Q: The target is the Macro domain-containing protein from Emiliania huxleyi.

Target sequence: MRGGGGGGERIVLVFADASGRWPGKGFFRSVSALSGKPQAAYEAAHENGDLSLGDAHLVECGSGLAVCLLVVLKRDKRAPHGTPPDLCAASLDAALARLAPVAARRGASLHSPRLPSGGGGGAWYSVERLLRKHAAVQTTVYYFKR

Starting binder: MELDDEDLAEIMIGIMAINGAPPPPEFRLSKPSGSKFPTIDFELEDGKAHARLYDENGKVIEEKEITIEELRKIVEEFLKNN

Modelled complex:
């Protein structure tokens, strides 16, 4: 079952919370436009009680592409609506520890957005450090510079 | 209806990540010296988008300039093929 899909799989990273609500814009919009499978898997995991901080859900999208849902953003339940969630570094560490050996076995490359750097630029430094800690495969970061 | 510039840029980042836009030769993240990740960025200025591909040393190895209208067309075409 381990047929390499055309000489190198690509795994796109999605940084998600555990709310079960899939955002309708931005990076998430592009993922949904590609395939409905990541959103469906995210929502199904939530419905089944299988969407917990630290999880990594690898979703096959065909044509040598997969999306890995990293459940790593924590919302303060008491915060006003629209408050950005916080990165949980321990959850990211755990999720990447689960993903890295799978990516290495597949010979896959990782493709990560950079979190927006407004007000909360420190979150990206934590993500970068943890990506480096678990570096097992080629990783590319995609950044909108204002 | 019409996507604003930030949403366009974020969707384009997704398009590039999904398509595995041609990165430089294989980058390794594990250098102890703290090498940066290979990065592809957009910078929006004066109705234009500058896309730059950086190697692990921060050197620009590929650069393109498109108008915001061109960026919008790329994004809208991608979304229509959903």
């Amino acid at each position: 079952m381990r047929g390499g899909g055309g000489g190198g799989e690509r795994i796109v990273l999605v940084f998600a919370d555990a709310s079960g609500r899939w955002p309708g814009k931005g990076f998430f919009r592009s993922v949904s436009a590609l395939s409905g499978k990541p959103q469906a898997a995210y929502e199904a995991a939530h419905e089944n009680g299988d969407l917990s901080l630290g999880d990594a859900h690898l979703v096959e999208c065909g044509s040598g592409l997969a999306v890995c849902l990293l459940v790593v953003l924590k919302r303060d339940k008491r915060a006003p609506h629209g408050t950005p969630p916080d990165l949980c570094a321990a959850s990211l560490d755990a999720a990447l520890a689960r993903l890295a050996p799978v990516a290495a076995r597949r010979g896959a490359s990782l493709h990560s957005p950079r979190l927006p750097s407004g007000g909360g630029g420190g979150a990206w430094y934590s993500v970068e450090r943890l990506l480096r800690k678990h570096a097992a495969v080629q990783t590319t970061v995609y950044y909108f510079k204002r | 209806m019409e996507l604003d510039d930030e949403d366009l840029a974020e969707i384009m980042i997704g398009i590039m990540a999904i398509n595995g836009a041609p990165p430089p030769p294989e980058f390794r993240l594990s250098k102890p010296s703290g090498s940066k990740f290979p990065t592809i960025d957009f910078e929006l200025e004066d109705g234009k988008a500058h896309a730059r591909l950086y190697d692990e040393n921060g050197k620009v190895i590929e650069e393109k300039e498109i108008t915001i209208e061109e960026l919008r067309k790329i994004v809208e075409e991608f979304l229509k093929n959903n």

A: The structures and binding effects here are computed predictions, plausible but not measured.

Q: How would changing the binder's Ile15 to Glu and Phe27 to Tyr affect its engagement with the target?

A: It weakens predicted engagement, so the starting design remains the running best. Ile15, in the first helix, only grazes target Ser30, and the binder's loop residue Phe27 has no lasting contact. The candidate cannot be placed reliably on the target, and neither change can be singled out.

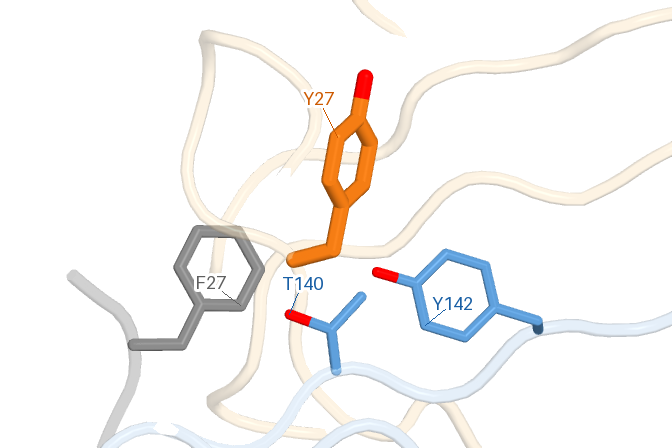
Binder Phe27 to Tyr, overlaid on the earlier pose, with the old side chain gray, the new one orange, and target Thr140 and Tyr142 blue. These views use one predicted model apiece and draw its polar contacts as dashes; only those that persist from model to model count as bonds in the text.

Q: Could Ala9 to Val cost the binder some of its grip?

A: No, the modelled grip stays about the same, and Ala9 is retained. Both side chains reach from the first helix to target Phe144, so the extra bulk apparently adds little.

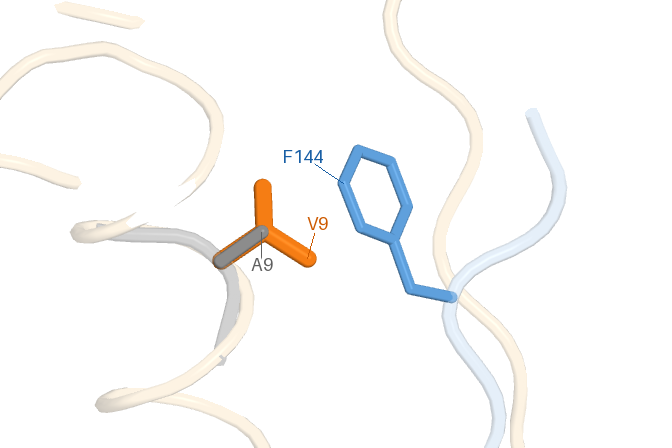
Binder Ala9 to Val beside target Phe144.

Q: Does binding survive Pro22 to Asn intact?

A: Yes, and it is predicted to improve, making this the running best. Neither residue at this loop position holds the target. Elsewhere, binder Ile11 and Ser35 gain backbone hydrogen bonds to target Ser30 and Gln138, while some first-helix contacts disappear. Removing the rigid proline may let the loop settle differently.

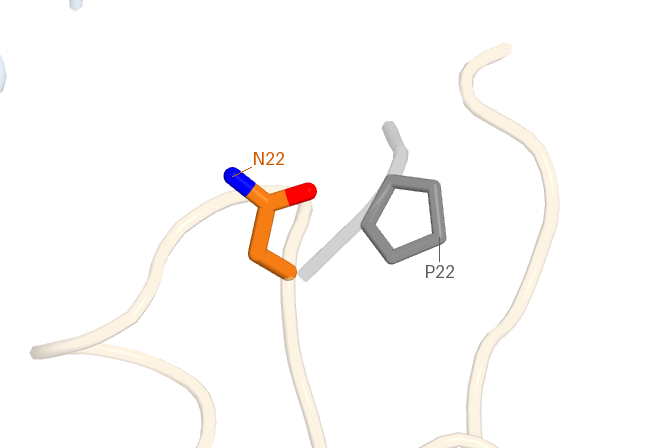
Binder Pro22 to Asn, with the old binder overlaid on the new pose and no target residue nearby.

Q: Does Gly14 to Ser with Pro38 to Arg impair binding?

A: No, predicted binding is about level, and neither change is kept. Ser14, in the first helix, hydrogen-bonds to target Ser30, which glycine only brushes. In the loop, Arg38 adds hydrogen bonds to target Gln138, Thr139 and Thr140. However, binder Ile11 and Ser35 lose their backbone bonds, perhaps cancelling the gains.

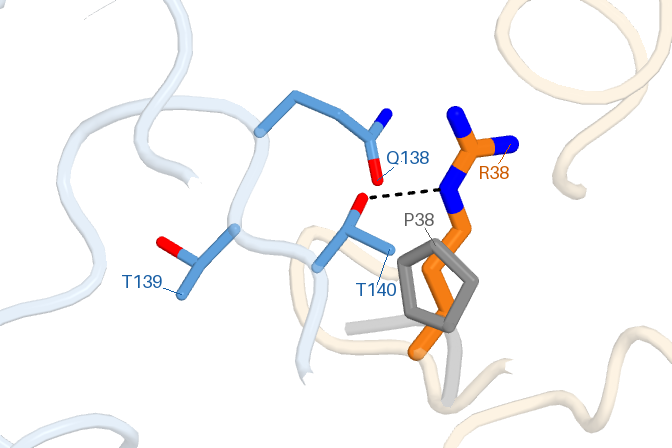
Binder Pro38 to Arg beside target Gln138, Thr139 and Thr140.

Q: Is the candidate with Ile11 to Val and Phe42 to Lys better, worse or tied?

A: Far worse in the prediction, so it is dropped. In the running best, binder Ile11 bonds to target Ser30, and Phe42, in the first strand, pairs its backbone with target Tyr143 and Lys145. The candidate has no dependable placement. A charge beside the target's aromatic Phe144 may be costly, but valine also suits helices poorly.

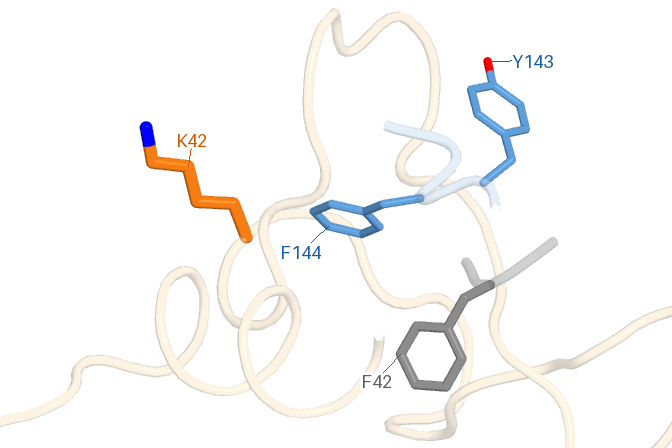
Binder Phe42 to Lys, overlaid on the earlier pose, beside target Tyr143 and Phe144.

Q: How would Glu10 to Asp with Ile40 to Val affect engagement?

A: It greatly strengthens predicted engagement, giving a new running best. Asp10, in the first helix, keeps the salt bridge to target Arg146 but no longer touches Phe144. Val40 keeps the strand pairing with target Val141 and Tyr143 and the contact with Tyr142, but leaves Thr140. Binder Ile13 now meets target Tyr143, and binder Phe42 meets target Phe144. Shorter side chains may allow closer seating, though their separate contributions are unknown.

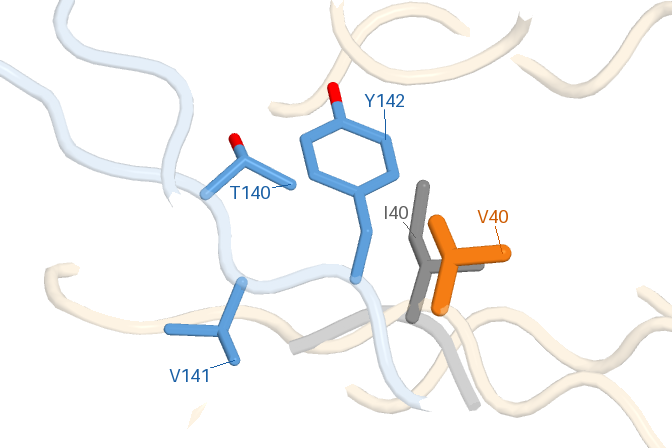
Binder Ile40 to Val beside target Thr140, Val141 and Tyr142.

Q: Could Ala9 to Gly with Phe42 to Leu loosen the grip?

A: No, the computed grip tightens, and both changes carry forward. Leu42 preserves the strand pairing and the contact with target Phe144, a ring that Gly9 only skims. Binder Pro32 gains a backbone hydrogen bond to target Gln138. Together, the smaller residues may ease crowding around the ring.

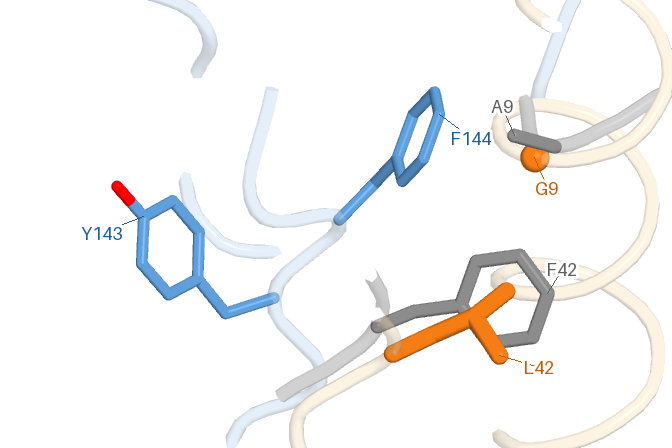
Binder Phe42 to Leu and Ala9 to Gly beside target Tyr143 and Phe144.

Q: Does binding come through Pro38 to Leu intact?

A: No, it is predicted to weaken sharply, so Pro38 stays. Leucine keeps proline's contacts and adds a backbone bond to target Thr139. But the binder shifts, and its Glu6 and Asp10 lose their salt bridges to target Arg146. Since arginine is tolerated here in an earlier design, the trouble may lie with leucine's shape more than with losing proline.

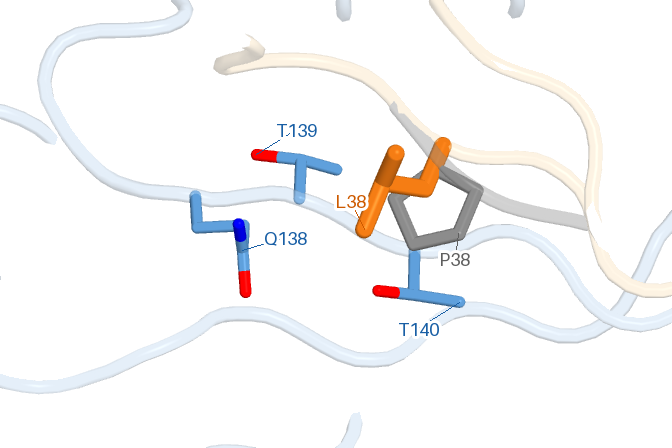
Binder Pro38 to Leu beside target Gln138, Thr139 and Thr140.

Q: Does Phe37 to Trp with Val40 to Leu impair binding?

A: Yes, predicted binding is severely impaired, and both are discarded. Binder Phe37 nestles against target Leu131, Arg132, Ala135 and Thr139, while Val40 rests on target Tyr142. The larger replacements may overfill these sites, but the candidate's position is too uncertain to tell.

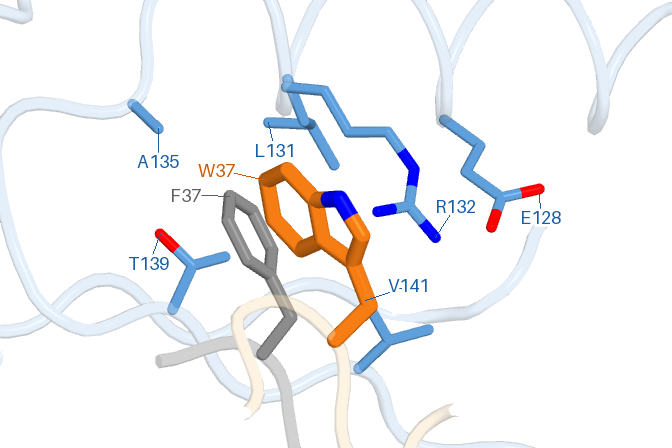
Binder Phe37 to Trp among target residues including Leu131, Arg132, Ala135 and Thr139.

Q: Better, worse or tied: Ile13 to His with Ile15 to Glu?

A: Far worse as modelled, so neither is kept. Binder Ile13 lies against target Phe27, Tyr142, Tyr143 and Phe144, an aromatic patch that probably suits polar histidine less well. No reliable pose emerges, but that is true of both candidates carrying Glu15, so histidine cannot take all the blame.

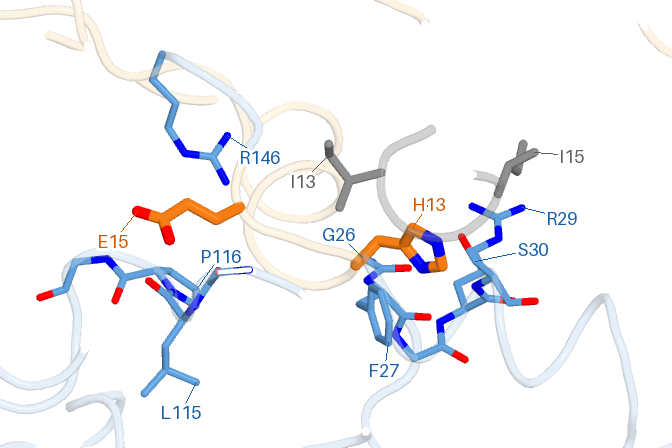
Binder Ile13 to His and Ile15 to Glu, overlaid on the earlier pose, near target residues including Phe27, Ser30 and Arg146.

Q: What would Asp41 to Glu with Glu65 to Val do to engagement?

A: It strengthens predicted engagement, and this becomes the running best. Glu41, in the first strand, keeps aspartate's contact with target Tyr143 and also reaches Lys145, where a longer acidic side chain plausibly suits the positive charge. Binder position 65, in the third strand, has no stable target contact either way, though it could contribute through the fold.

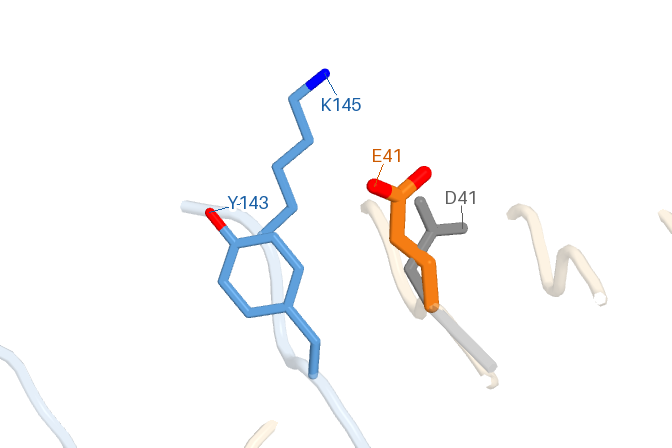
Binder Asp41 to Glu beside target Tyr143 and Lys145.

Q: Could Ile18 to Val cost some grip?

A: Yes, the modelled grip loosens greatly, so Ile18 stays. From the first helix, isoleucine touches target Ser30, Val31 and Leu34, whereas valine merely brushes target Arg10. The extra carbon seems necessary to reach that largely hydrophobic patch.

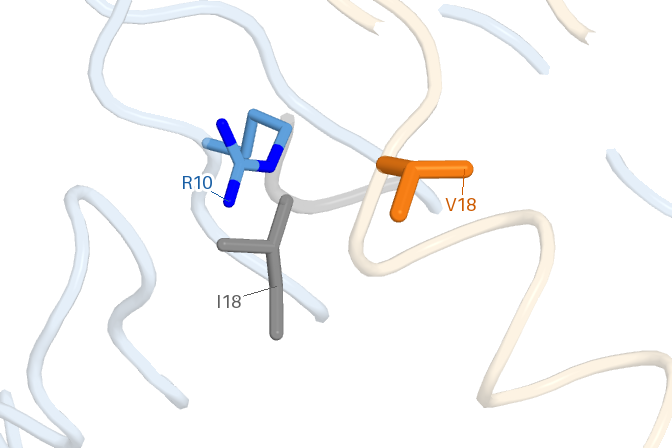
Binder Ile18 to Val near target Arg10, with the old binder overlaid on the new pose.

Q: Does binding survive Ala21 to Pro with Ser35 to Ala?

A: No, predicted binding falls steeply, and both loop changes are dropped. Ala35 lacks serine's backbone bond to target Gln138 and only grazes Arg132. Binder Ala21 has no lasting contact, and Pro21 scarcely reaches target Ser109. Either change could reshape the loop.

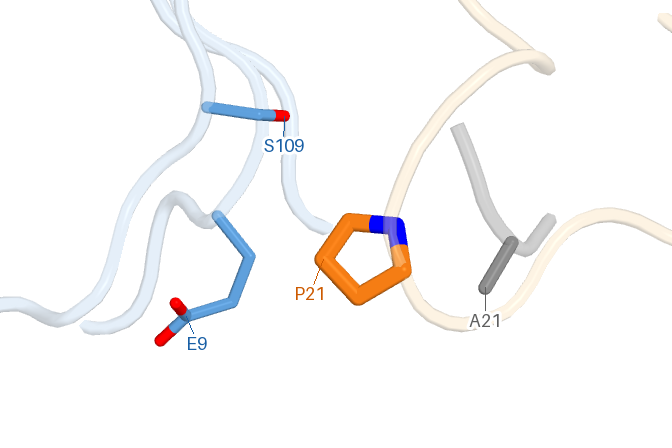
Binder Ala21 to Pro near target Glu9 and Ser109, with the old binder overlaid on the new pose.

Q: Does Val40 to Leu with Glu41 to Met impair binding?

A: Yes, binding is expected to suffer, so the running best stands. Both strand positions keep their target partners, so the contacts do not explain the loss. Leucine's weaker strand preference or the missing charge near target Lys145 might matter.

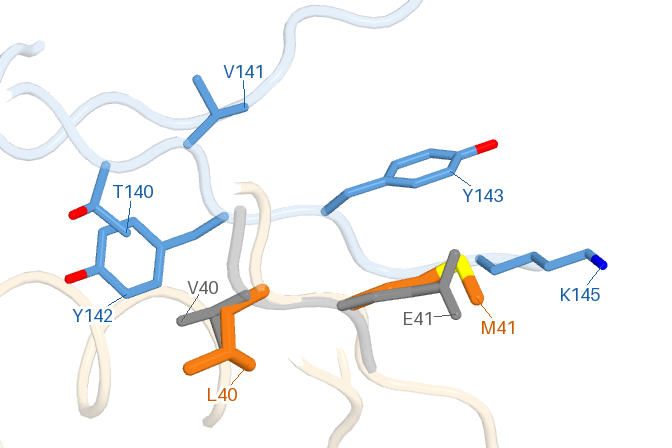
Binder Val40 to Leu and Glu41 to Met beside target residues including Tyr142, Tyr143 and Lys145.

Q: Is Leu42 to Phe with Glu43 to Asp better, worse or tied?

A: Far worse by prediction, and neither is adopted. The strand pairing and contacts with target Phe144 and Lys145 persist, though binder Ala17 loses its backbone bond to target Arg10. This fits a preference for leucine at position 42, but the shorter Asp43 could also be responsible.

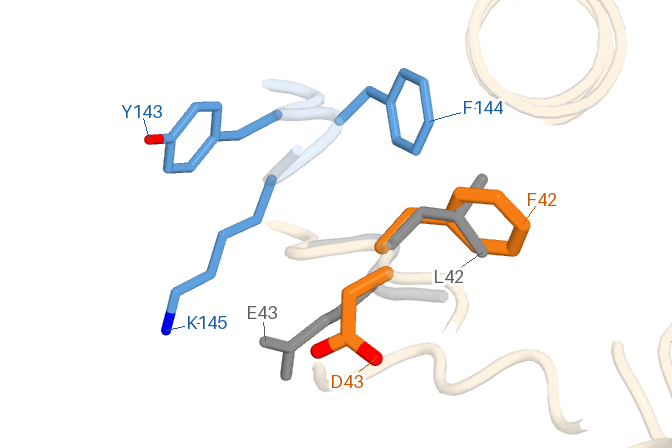
Binder Leu42 to Phe and Glu43 to Asp beside target Tyr143, Phe144 and Lys145.

Q: How would Asp7 to Glu with Ala21 to Pro alter engagement?

A: It greatly weakens computed engagement, so both are set aside. The binder shifts, its first helix loses Asp7's faint contact with target Lys25, and Pro21 meets target Gly7. Both candidates with Pro21 fare badly, suggesting that it distorts the loop, although it never appears alone.

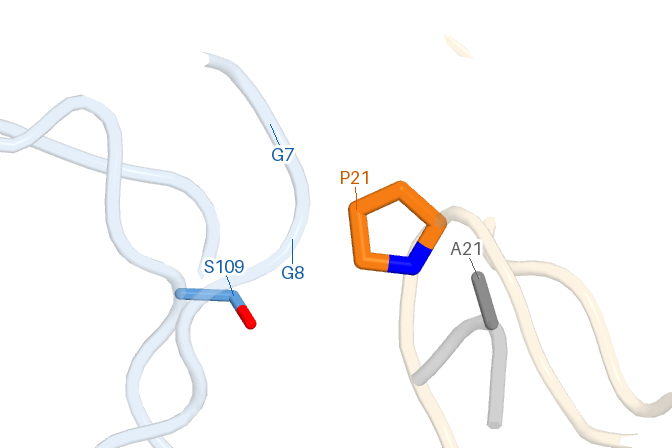
Binder Ala21 to Pro near target Gly7, Gly8 and Ser109, with the old binder overlaid on the new pose.

Q: Which design is best overall?

A: The one combining Ala9 to Gly, Glu10 to Asp, Pro22 to Asn, Ile40 to Val, Asp41 to Glu, Phe42 to Leu and Glu65 to Val. It is predicted to bind far better than the start, with a confidently modelled interface.

Its sequence: MELDDEDLGDIMIGIMAINGANPPPEFRLSKPSGSKFPTVELELEDGKAHARLYDENGKVIEEKVITIEELRKIVEEFLKNN

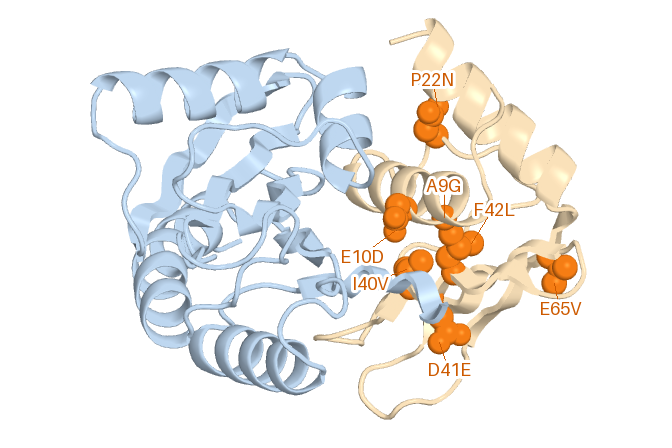
The final complex, with the target pale blue, the binder pale orange and the changed side chains as orange spheres.

Q: What does this target want from a binder?

A: The predictions favor a backbone that pairs along target Thr139 to Lys145. On that binder segment, they favor aromatic Phe37 followed by Pro38, modest hydrophobic side chains at Val40 and Leu42, and glutamates at 41 and 43 near target Lys145.

In the binder's first helix, they favor acidic Glu6 and Asp10 facing target Arg146, nonpolar Ile13, Met16 and Ala17 around target Tyr142, and Ile18 reaching target Val31 and Leu34. In the following loop, Asn22 is preferred to proline.

The clearest binder residues to avoid are Val18 and Leu38. Glu15, Pro21 and Leu40 are repeatedly disfavored, and His13, Trp37 and Lys42 are suspect, though that evidence all comes from paired changes.